# Mutations in an antibody Fv directed at a PqqD family protein

The site on this PqqD family protein, from Ignavibacteriota, poses a mixed chemical problem. Its strands and loops interleave aromatic rings with acidic side chains and polar backbone, beside a largely hydrophobic helical surface. An antibody must cover the nonpolar parts without leaving polar groups unsatisfied.

Target: MSTFFIPENLAVSDSGFLFLPNTGETFSLNEMGRVIFRMLQQKRSEEEIIAEICSEYQVDRSIVSRDVDDFVSQLKNYSLIKVA

Starting Fv: VH: QVHLVQSGAEVKKPGASVKVSCKASGYTLTFYLMHWVRQAPGQRLEWMGWIFLNEGTPRYSQKFQDRVTITRDTSASTAYMELSSLRSEDTAVYYCALVDFESPFPTLAIWGQGTMVTVSS VL: DIVMTQSPDSLAVSLGERATINCKSSQNLIDRFNKINLLAWYQQKPGQPPKLLFYWASTRASGVPDRFSGSGSGTDFTLTISSLQAEDVAVYYCHQDLRSPVTFGGGTKVEIK

Co-folded model of the target and the binder:
């Protein structure tokens, strides 16, 4: 089971902007991206995140699961989260 | 409402160093990315480097990395750019500018007034 | 490095007429997460620092007159002054915020014909 963690020096704004000082890259998150990322910062599992979103928004689980998985995959691709 | 005030104009000889200060008024220099940008007479704006003021970690343009040092003093709300081994082509106006990551539009919106550095023999 | 190319280098326009400034980037400036263009426009008058006009290509900064408009996406961007005023005489720069090093266009000097 993969465990994710946030790089220590990643700057995260409440407005949904990420800045990675090591590369100088800036990224923006929409509202849902901010919600997911905050839960990742709290060390929540993908399963817990999916469950929380389904409960809060009453959206079909398969749709939420796909969206969360795609988002986490993009975060990994840009080194915004890492596998332990 | 953050305002940046830079140190005054400098005249230097070739081979000397210059240290330009940039003081932020009214706020703690955290969660800001400060860029240093210069503009030679009649030339385009040229990026020199930045410092992430939260951690004090600088990053430099490859062109300037051997000669530039960017630092900050959080207690004084001031950042510094030092350029060494000055040459006549270093004659330019030097600007500090901030990106506020808590802003809804994190771009270079806040600029200092500029510091003219003249390098002549 | 992302190369920013502006055209024309200079532009003379009669008062009240339209001025059009183009900017091209060597790479796509759209942020993949939020699909916004990380392109800004600045106005610089002699002896002054640059003043932000637009961010995200087309979003007007506070206090910028309605006669200014920004448009474009991806690699091709335009700043338009619909009716040139005397106070609009300046050099205009485009700028990308996507990647370090942040880079500027070469500038376009706008003058009254």
């Amino acid at each position: 089971m993969s465990t994710f963690f946030i790089p220590e020096n990643l700057a995260v704004s409440d407005s949904g902007f990420l800045f990675l000082p090591n590369t100088g890259e800036t990224f923006s998150l929409n509202e849902m991206g901010r919600v997911i990322f905050r839960m990742l910062q709290q060390k929540r599992s993908e399963e817990e995140i999916i469950a929380e979103i389904c409960s809060e928004y009453q959206v079909d689980r398969s749709i939420v699961s796909r969206d969360v998985d795609d988002f986490v995959s993009q975060l990994k691709n840009y080194s915004l989260i890492k596998v332990a | 409402q953050v305002h940046l005030v830079q140190s005054g104009a400098e005249v230097k000889k070739p081979g000397a160093s210059v240290k330009v200060s940039c003081k932020a008024s009214g706020y703690t220099l955290t969660f800001y990315l400060m860029h240093w940008v210069r503009q030679a007479p009649g030339q385009r704006l040229e990026w020199m480097g930045w410092i992430f003021l939260n951690e004090g970690t600088p990053r430099y343009s490859q062109k300037f990395q051997d000669r530039v040092t960017i630092t900050r003093d959080t207690s004084a709300s001031t950042a510094y750019m030092e350029l060494s081994s000055l040459r006549s082509e270093d004659t330019a106006v030097y600007y500090c500018a901030l990106v506020d990551f808590e802003s809804p539009f994190p771009t270079l919106a806040i600029w200092g007034q500029g510091t003219m550095v003249t390098v002549s023999s | 490095d992302i190369v920013m190319t502006q055209s024309p280098d200079s532009l003379a326009v009669s008062l009240g007429e339209r001025a059009t400034i183009n900017c091209k980037s060597s790479q796509n400036l759209i942020d993949r997460f939020n699909k916004i263009n990380l392109l800004a426009w600045y106005q610089q008058k002699p002896g002054q620092p640059p003043k932000l006009l637009f961010y995200w290509a087309s979003t007007r900064a506070s206090g910028v007159p309605d006669r200014f408009s920004g448009s474009g996406s991806g690699t091709d961007f335009t700043l338009t002054i619909s009716s040139l005023q005397a106070e609009d005489v300046a050099v205009y720069y485009c700028h990308q915020d996507l990647r370090s090093p942040v880079t500027f266009g070469g500038g376009t000097k706008v003058e009254i014909k």

All structures and outcomes here are computed predictions, untested by experiment. Antibody residues are marked HC (heavy chain) or LC (light chain) and numbered sequentially along each chain; unmarked residues belong to the target. Each mutant is made from, and compared with, the best design so far, called the working design.

## 1. HC E55Y + LC F33K

HC E55 lies against N9, while LC F33, in CDR-L1, nestles among F27, L29, F71, Q74, L75, Y78 and L80. The mutant is predicted to bind worse and is dropped. It cannot be placed reliably on the target, but a charged lysine plausibly suits this hydrophobic pocket poorly.

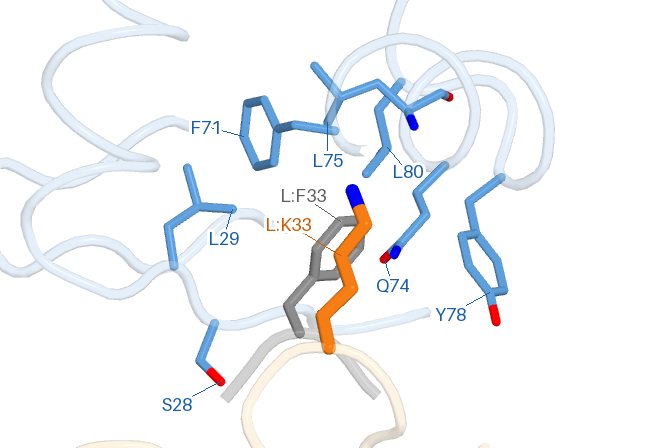
LC F33K overlaid on the earlier pose near L29, F71 and Y78, with the old side chain gray, the new one orange and target residues blue. Here and below, any dashes link polar atoms that lie close in one sampled model; the text follows the consensus of the predictions, so the two can differ.

## 2. HC F52A + LC R32S

HC F52 contacts A11, and LC R32 rests on Y78. The pair is predicted to be deleterious. No dependable pose emerges; both replacements are much smaller and may leave these surfaces uncovered.

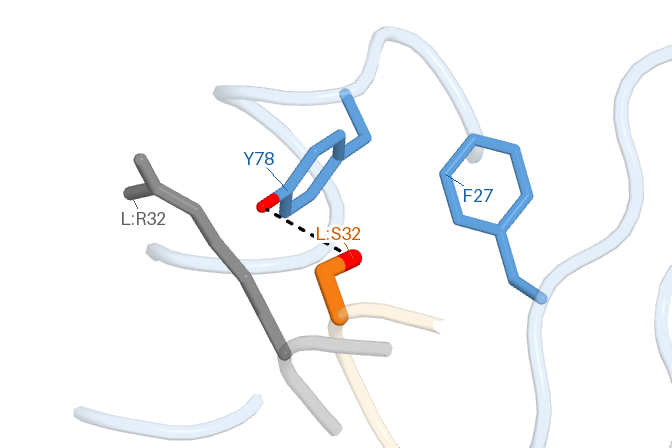
LC R32S beside F27 and Y78.

## 3. HC F31L + HC E55Q

HC F31 covers V12 and S13, and HC E55 meets N9. These mutations are predicted to boost binding and enter the working design. HC L31 keeps the S13 contact, while HC Q55 hydrogen bonds to the N9 backbone, perhaps helped by an amide that can donate as well as accept. Elsewhere, LC L98 gains a backbone hydrogen bond with T26.

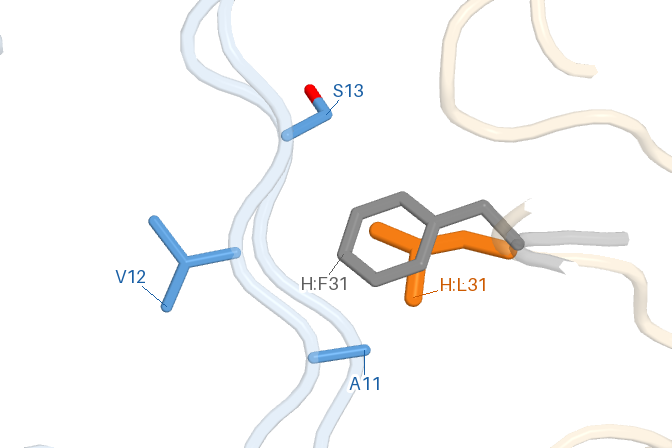
HC F31L beside A11, V12 and S13.

## 4. LC I36Y + LC R99K

LC I36 grazes S28, and LC R99 forms a salt bridge with E25. The result is a poorer predicted binder, with an uncertain pose. Lysine retains the charge, so its different shape or the bulk of tyrosine could be responsible.

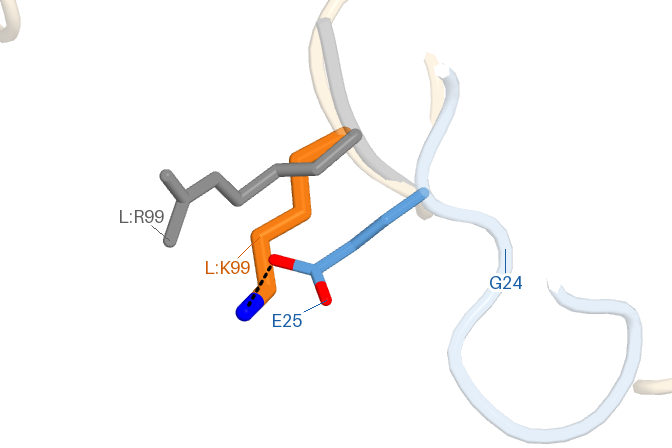
LC R99K beside G24 and E25.

## 5. HC L31F + LC I36L

HC L31, which contacts S13, reverts to phenylalanine, and LC I36 at the edge of S28 becomes leucine. Predicted binding diminishes, and the pose is again unresolved. The reversion may undo part of the earlier gain, or LC position 36 may prefer isoleucine.

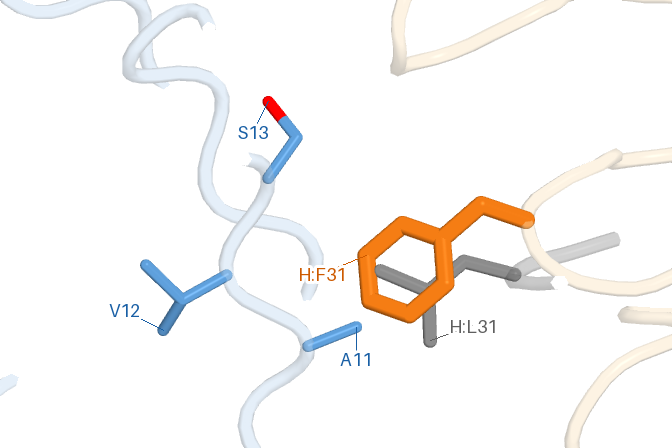
HC L31F beside A11, V12 and S13.

## 6. HC L33I + LC F33Y

HC L33 sits against F19, and LC F33 occupies the pocket between F27 and the helical residues. Although conservative, the pair is predicted to be severely damaging. With no trustworthy pose, burial of the tyrosine hydroxyl and altered branching beside F19 both remain possible causes.

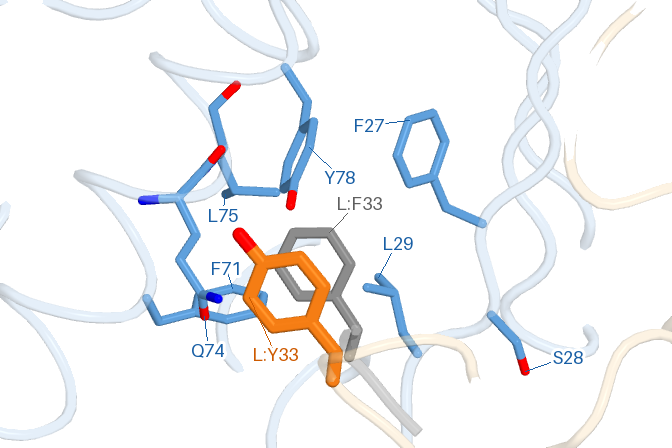
LC F33Y overlaid on the earlier pose near F27, F71, L75 and Y78.

## 7. HC F52L + HC S103M

HC F52 now contacts A11 and P21, while HC S103 skims S15 and F17. The mutant is a better predicted binder and becomes the working design. Both new side chains touch the target only lightly, but HC L31 extends onto A11 and V12, and HC P106 reaches T26. The benefit may therefore come from neighboring residues settling closer.

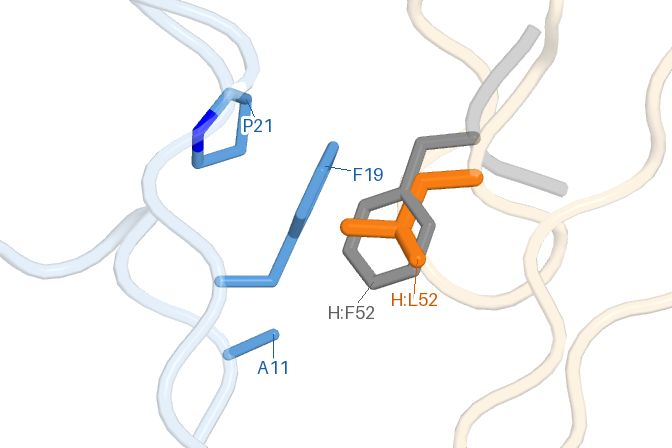
HC F52L beside A11, F19 and P21.

## 8. LC F33M + LC L98F

LC F33 fills its pocket, and LC L98 pairs with T26 through the backbone. The combination is predicted to be neutral and is not retained. Methionine reaches the same pocket residues except L80, suggesting that a flexible hydrophobe can stand in for the ring. LC F98 loses the hydrogen bond and only brushes G24, E25 and T26.

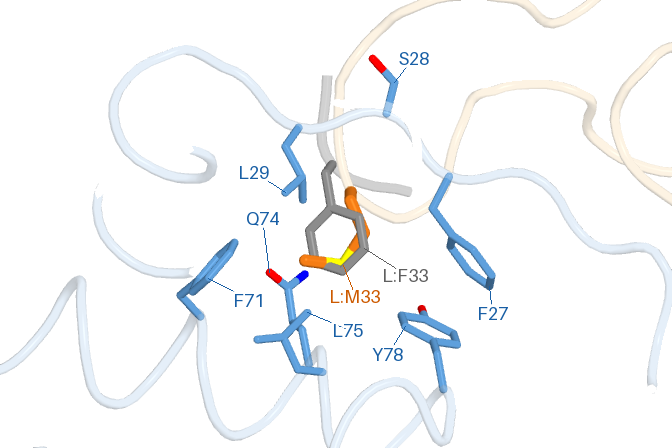
LC F33M among F27, L29, F71, L75 and Y78.

## 9. HC F105Y + LC L29V

HC F105 lightly touches F17, and LC L29 has no persistent target contact. The changes are predicted to be advantageous, and both are carried forward. Their own contacts are unchanged and do not explain the gain. LC R32 newly meets E25 and LC L38 meets T26, so a small shift in CDR-L1 is possible.

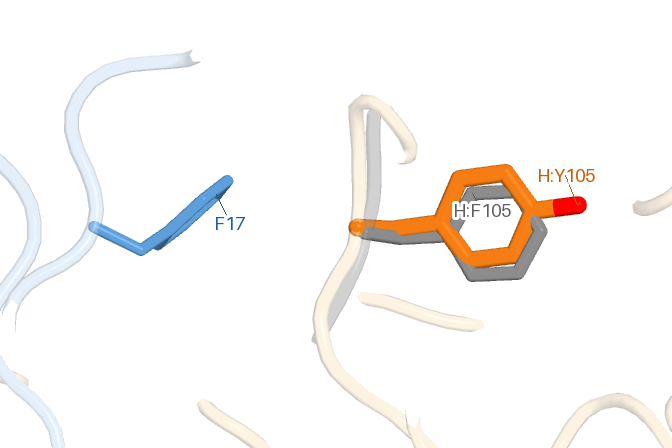
HC F105Y beside F17.

## 10. HC P106V + LC D31N

HC P106 lies on F17 and T26, and LC D31 hydrogen bonds to the S28 backbone. This mutant is predicted to bind worse. Valine preserves the proline's contacts, but LC N31 loses the hydrogen bond, and its neighbors LC R32 and LC N34 also shed contacts. The carboxylate may help position CDR-L1, though losing proline's rigidity could also matter.

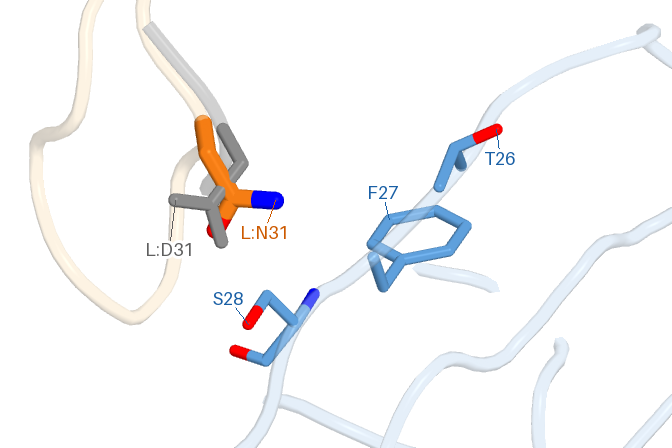
LC D31N beside T26, F27 and S28.

## 11. HC L31N + LC S100P

HC L31 spans A11, V12 and S13, while LC S100 shares a backbone hydrogen bond with G24. Replacing them is predicted to diminish binding. Polar HC N31 keeps only a glancing contact with V12. LC P100 rests on T23 and G24 without the hydrogen bond, consistent with proline's lack of a backbone NH. The backbone bond from HC F101 to S13 also disappears.

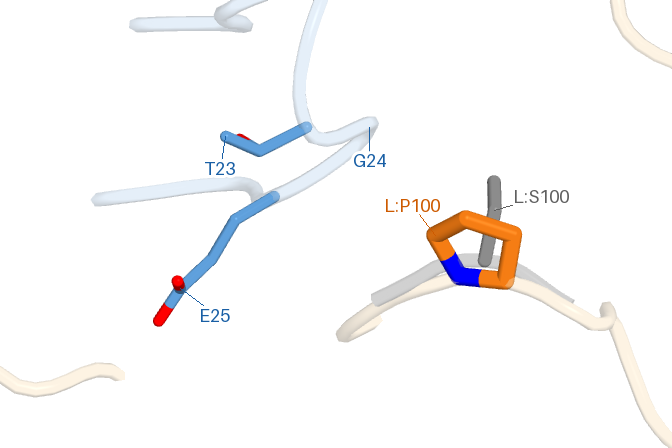
LC S100P beside T23, G24 and E25.

## 12. HC P104G + LC F33V

HC P104 sits at the margin of F17, and LC F33 reaches deep into the pocket. A poorer predicted binder results. LC V33 contacts only F27 and Y78 and appears too short for the cavity. HC G104 remains peripheral but may loosen CDR-H3.

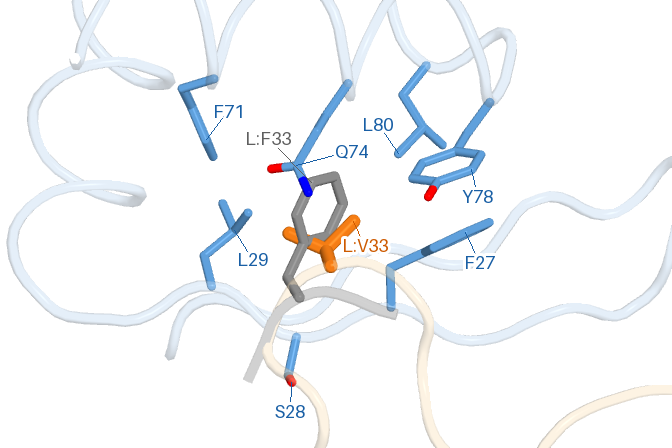
LC F33V near F27, L29, F71 and Y78.

## 13. HC Y105F + LC R32K

HC Y105 grazes F17, while LC R32 lies along F27 and Y78 and forms a salt bridge with E25. The substitutions are predicted to be tolerated, without gain, so the working design stands. LC K32 keeps the salt bridge and both aromatic contacts, suggesting that either long cation serves. HC F105 makes no lasting contact.

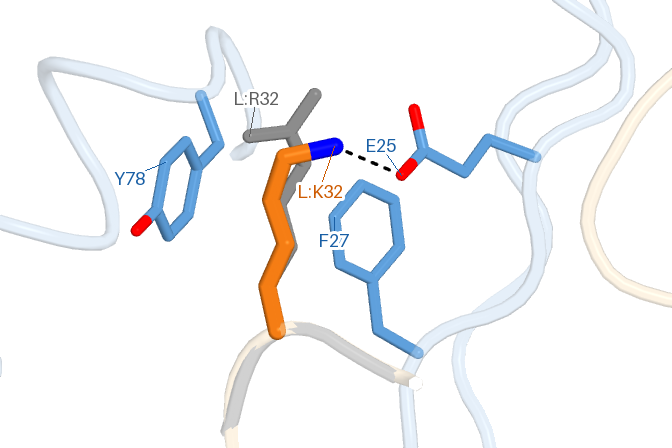
LC R32K beside E25, F27 and Y78.

## 14. LC D97H + LC R99I

LC D97 barely reaches T26, and LC R99 by now rests against E25 without a salt bridge. The pair is predicted to be beneficial and joins the working design. LC H97 and LC I99 keep those contacts, and LC S100 packs onto G24. With LC R32 already pairing with E25, a compact hydrophobe may suffice here, although the histidine could equally account for the gain.

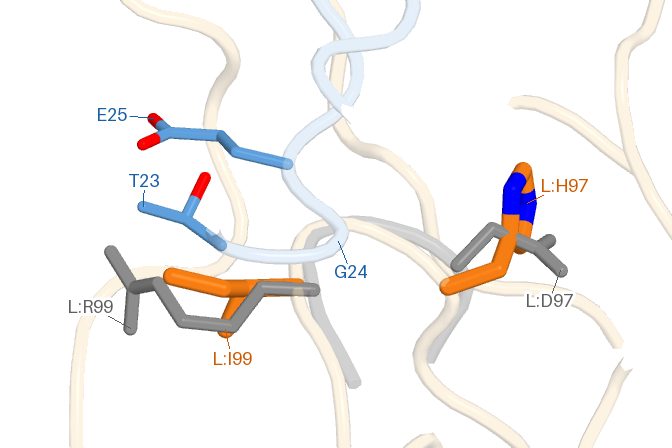
LC R99I + LC D97H near T23, G24 and E25.

## 15. HC E102D + LC F33L

HC E102 contacts S13 and hydrogen bonds to the backbone of D14 and S15, despite the nearby negative charge of D14; LC F33 fills the pocket. Predicted binding is essentially unchanged, and neither mutation is kept. HC D102 loses those bonds, while LC L33 holds F27, Q74, L75 and Y78 but no longer reaches L29, F71 or L80. New hydrogen bonds from HC M103 to S15 and LC D31 to S28 may compensate.

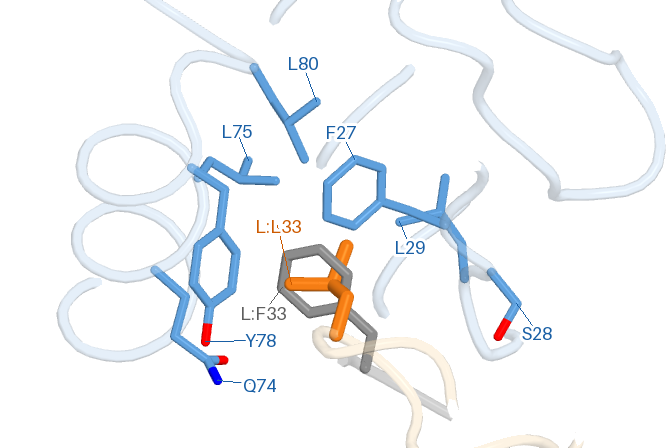
LC F33L near F27, Q74, L75 and Y78.

## 16. LC D31T + LC F33Y

LC D31 bonds to the S28 backbone, close to LC F33 in its pocket. The mutant is predicted to bind far worse. LC T31 loses the hydrogen bond, whereas LC Y33 keeps the pocket contacts and even bonds to the L75 backbone. Both mutants with this tyrosine fare very poorly, hinting at a cost of burying its hydroxyl, but neither isolates it.

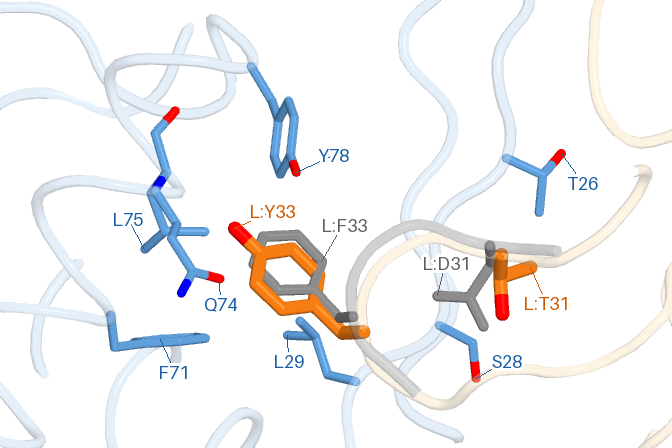
LC F33Y + LC D31T near S28, L29, F71, L75 and Y78.

## Final design and preferences of the site

The best design is mutant 14, which combines HC F31L + F52L + E55Q + S103M + F105Y with LC L29V + D97H + R99I. It is predicted to bind far better than the starting Fv, with moderate confidence in the modelled interface.

Final Fv: VH: QVHLVQSGAEVKKPGASVKVSCKASGYTLTLYLMHWVRQAPGQRLEWMGWILLNQGTPRYSQKFQDRVTITRDTSASTAYMELSSLRSEDTAVYYCALVDFEMPYPTLAIWGQGTMVTVSS VL: DIVMTQSPDSLAVSLGERATINCKSSQNVIDRFNKINLLAWYQQKPGQPPKLLFYWASTRASGVPDRFSGSGSGTDFTLTISSLQAEDVAVYYCHQHLISPVTFGGGTKVEIK

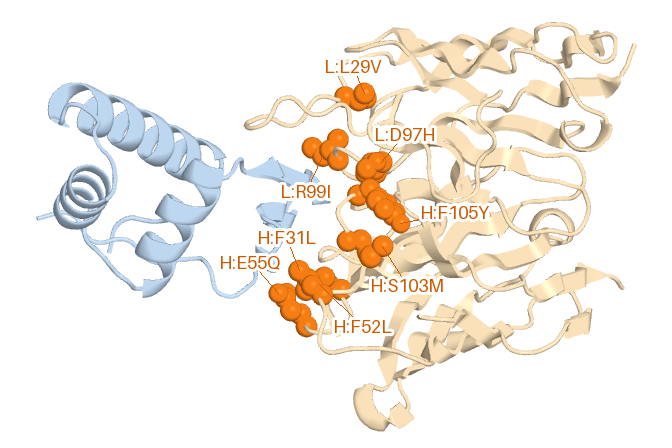
The final complex, with the target pale blue, the Fv pale orange and side chains that differ from the start as orange spheres.

Because every mutation is tested with a partner, individual preferences are inferences. The predictions favor a sizable nonpolar side chain at LC 33, in the pocket lined by F27, L29, F71, L75 and Y78: phenylalanine, with methionine or leucine tolerated. Beside it, they favor a long cation at LC 32 for E25 and Y78, and aspartate at LC 31 for the S28 backbone. CDR-L3 pairs with G24 and T26 through the backbones of LC S100 and LC L98, and LC 99 need not be charged.

On the heavy chain, the predictions favor leucines at HC 31 and HC 52 near A11, and glutamine at HC 55 for the N9 backbone. HC L33, HC W50 and HC F101 cover F19, and HC P106 covers F17. The changes to avoid, on this evidence, are lysine, valine or tyrosine at LC 33, loss of the LC D31 carboxylate, proline at LC 100, asparagine at HC 31, and very small residues at HC 52 and LC 32.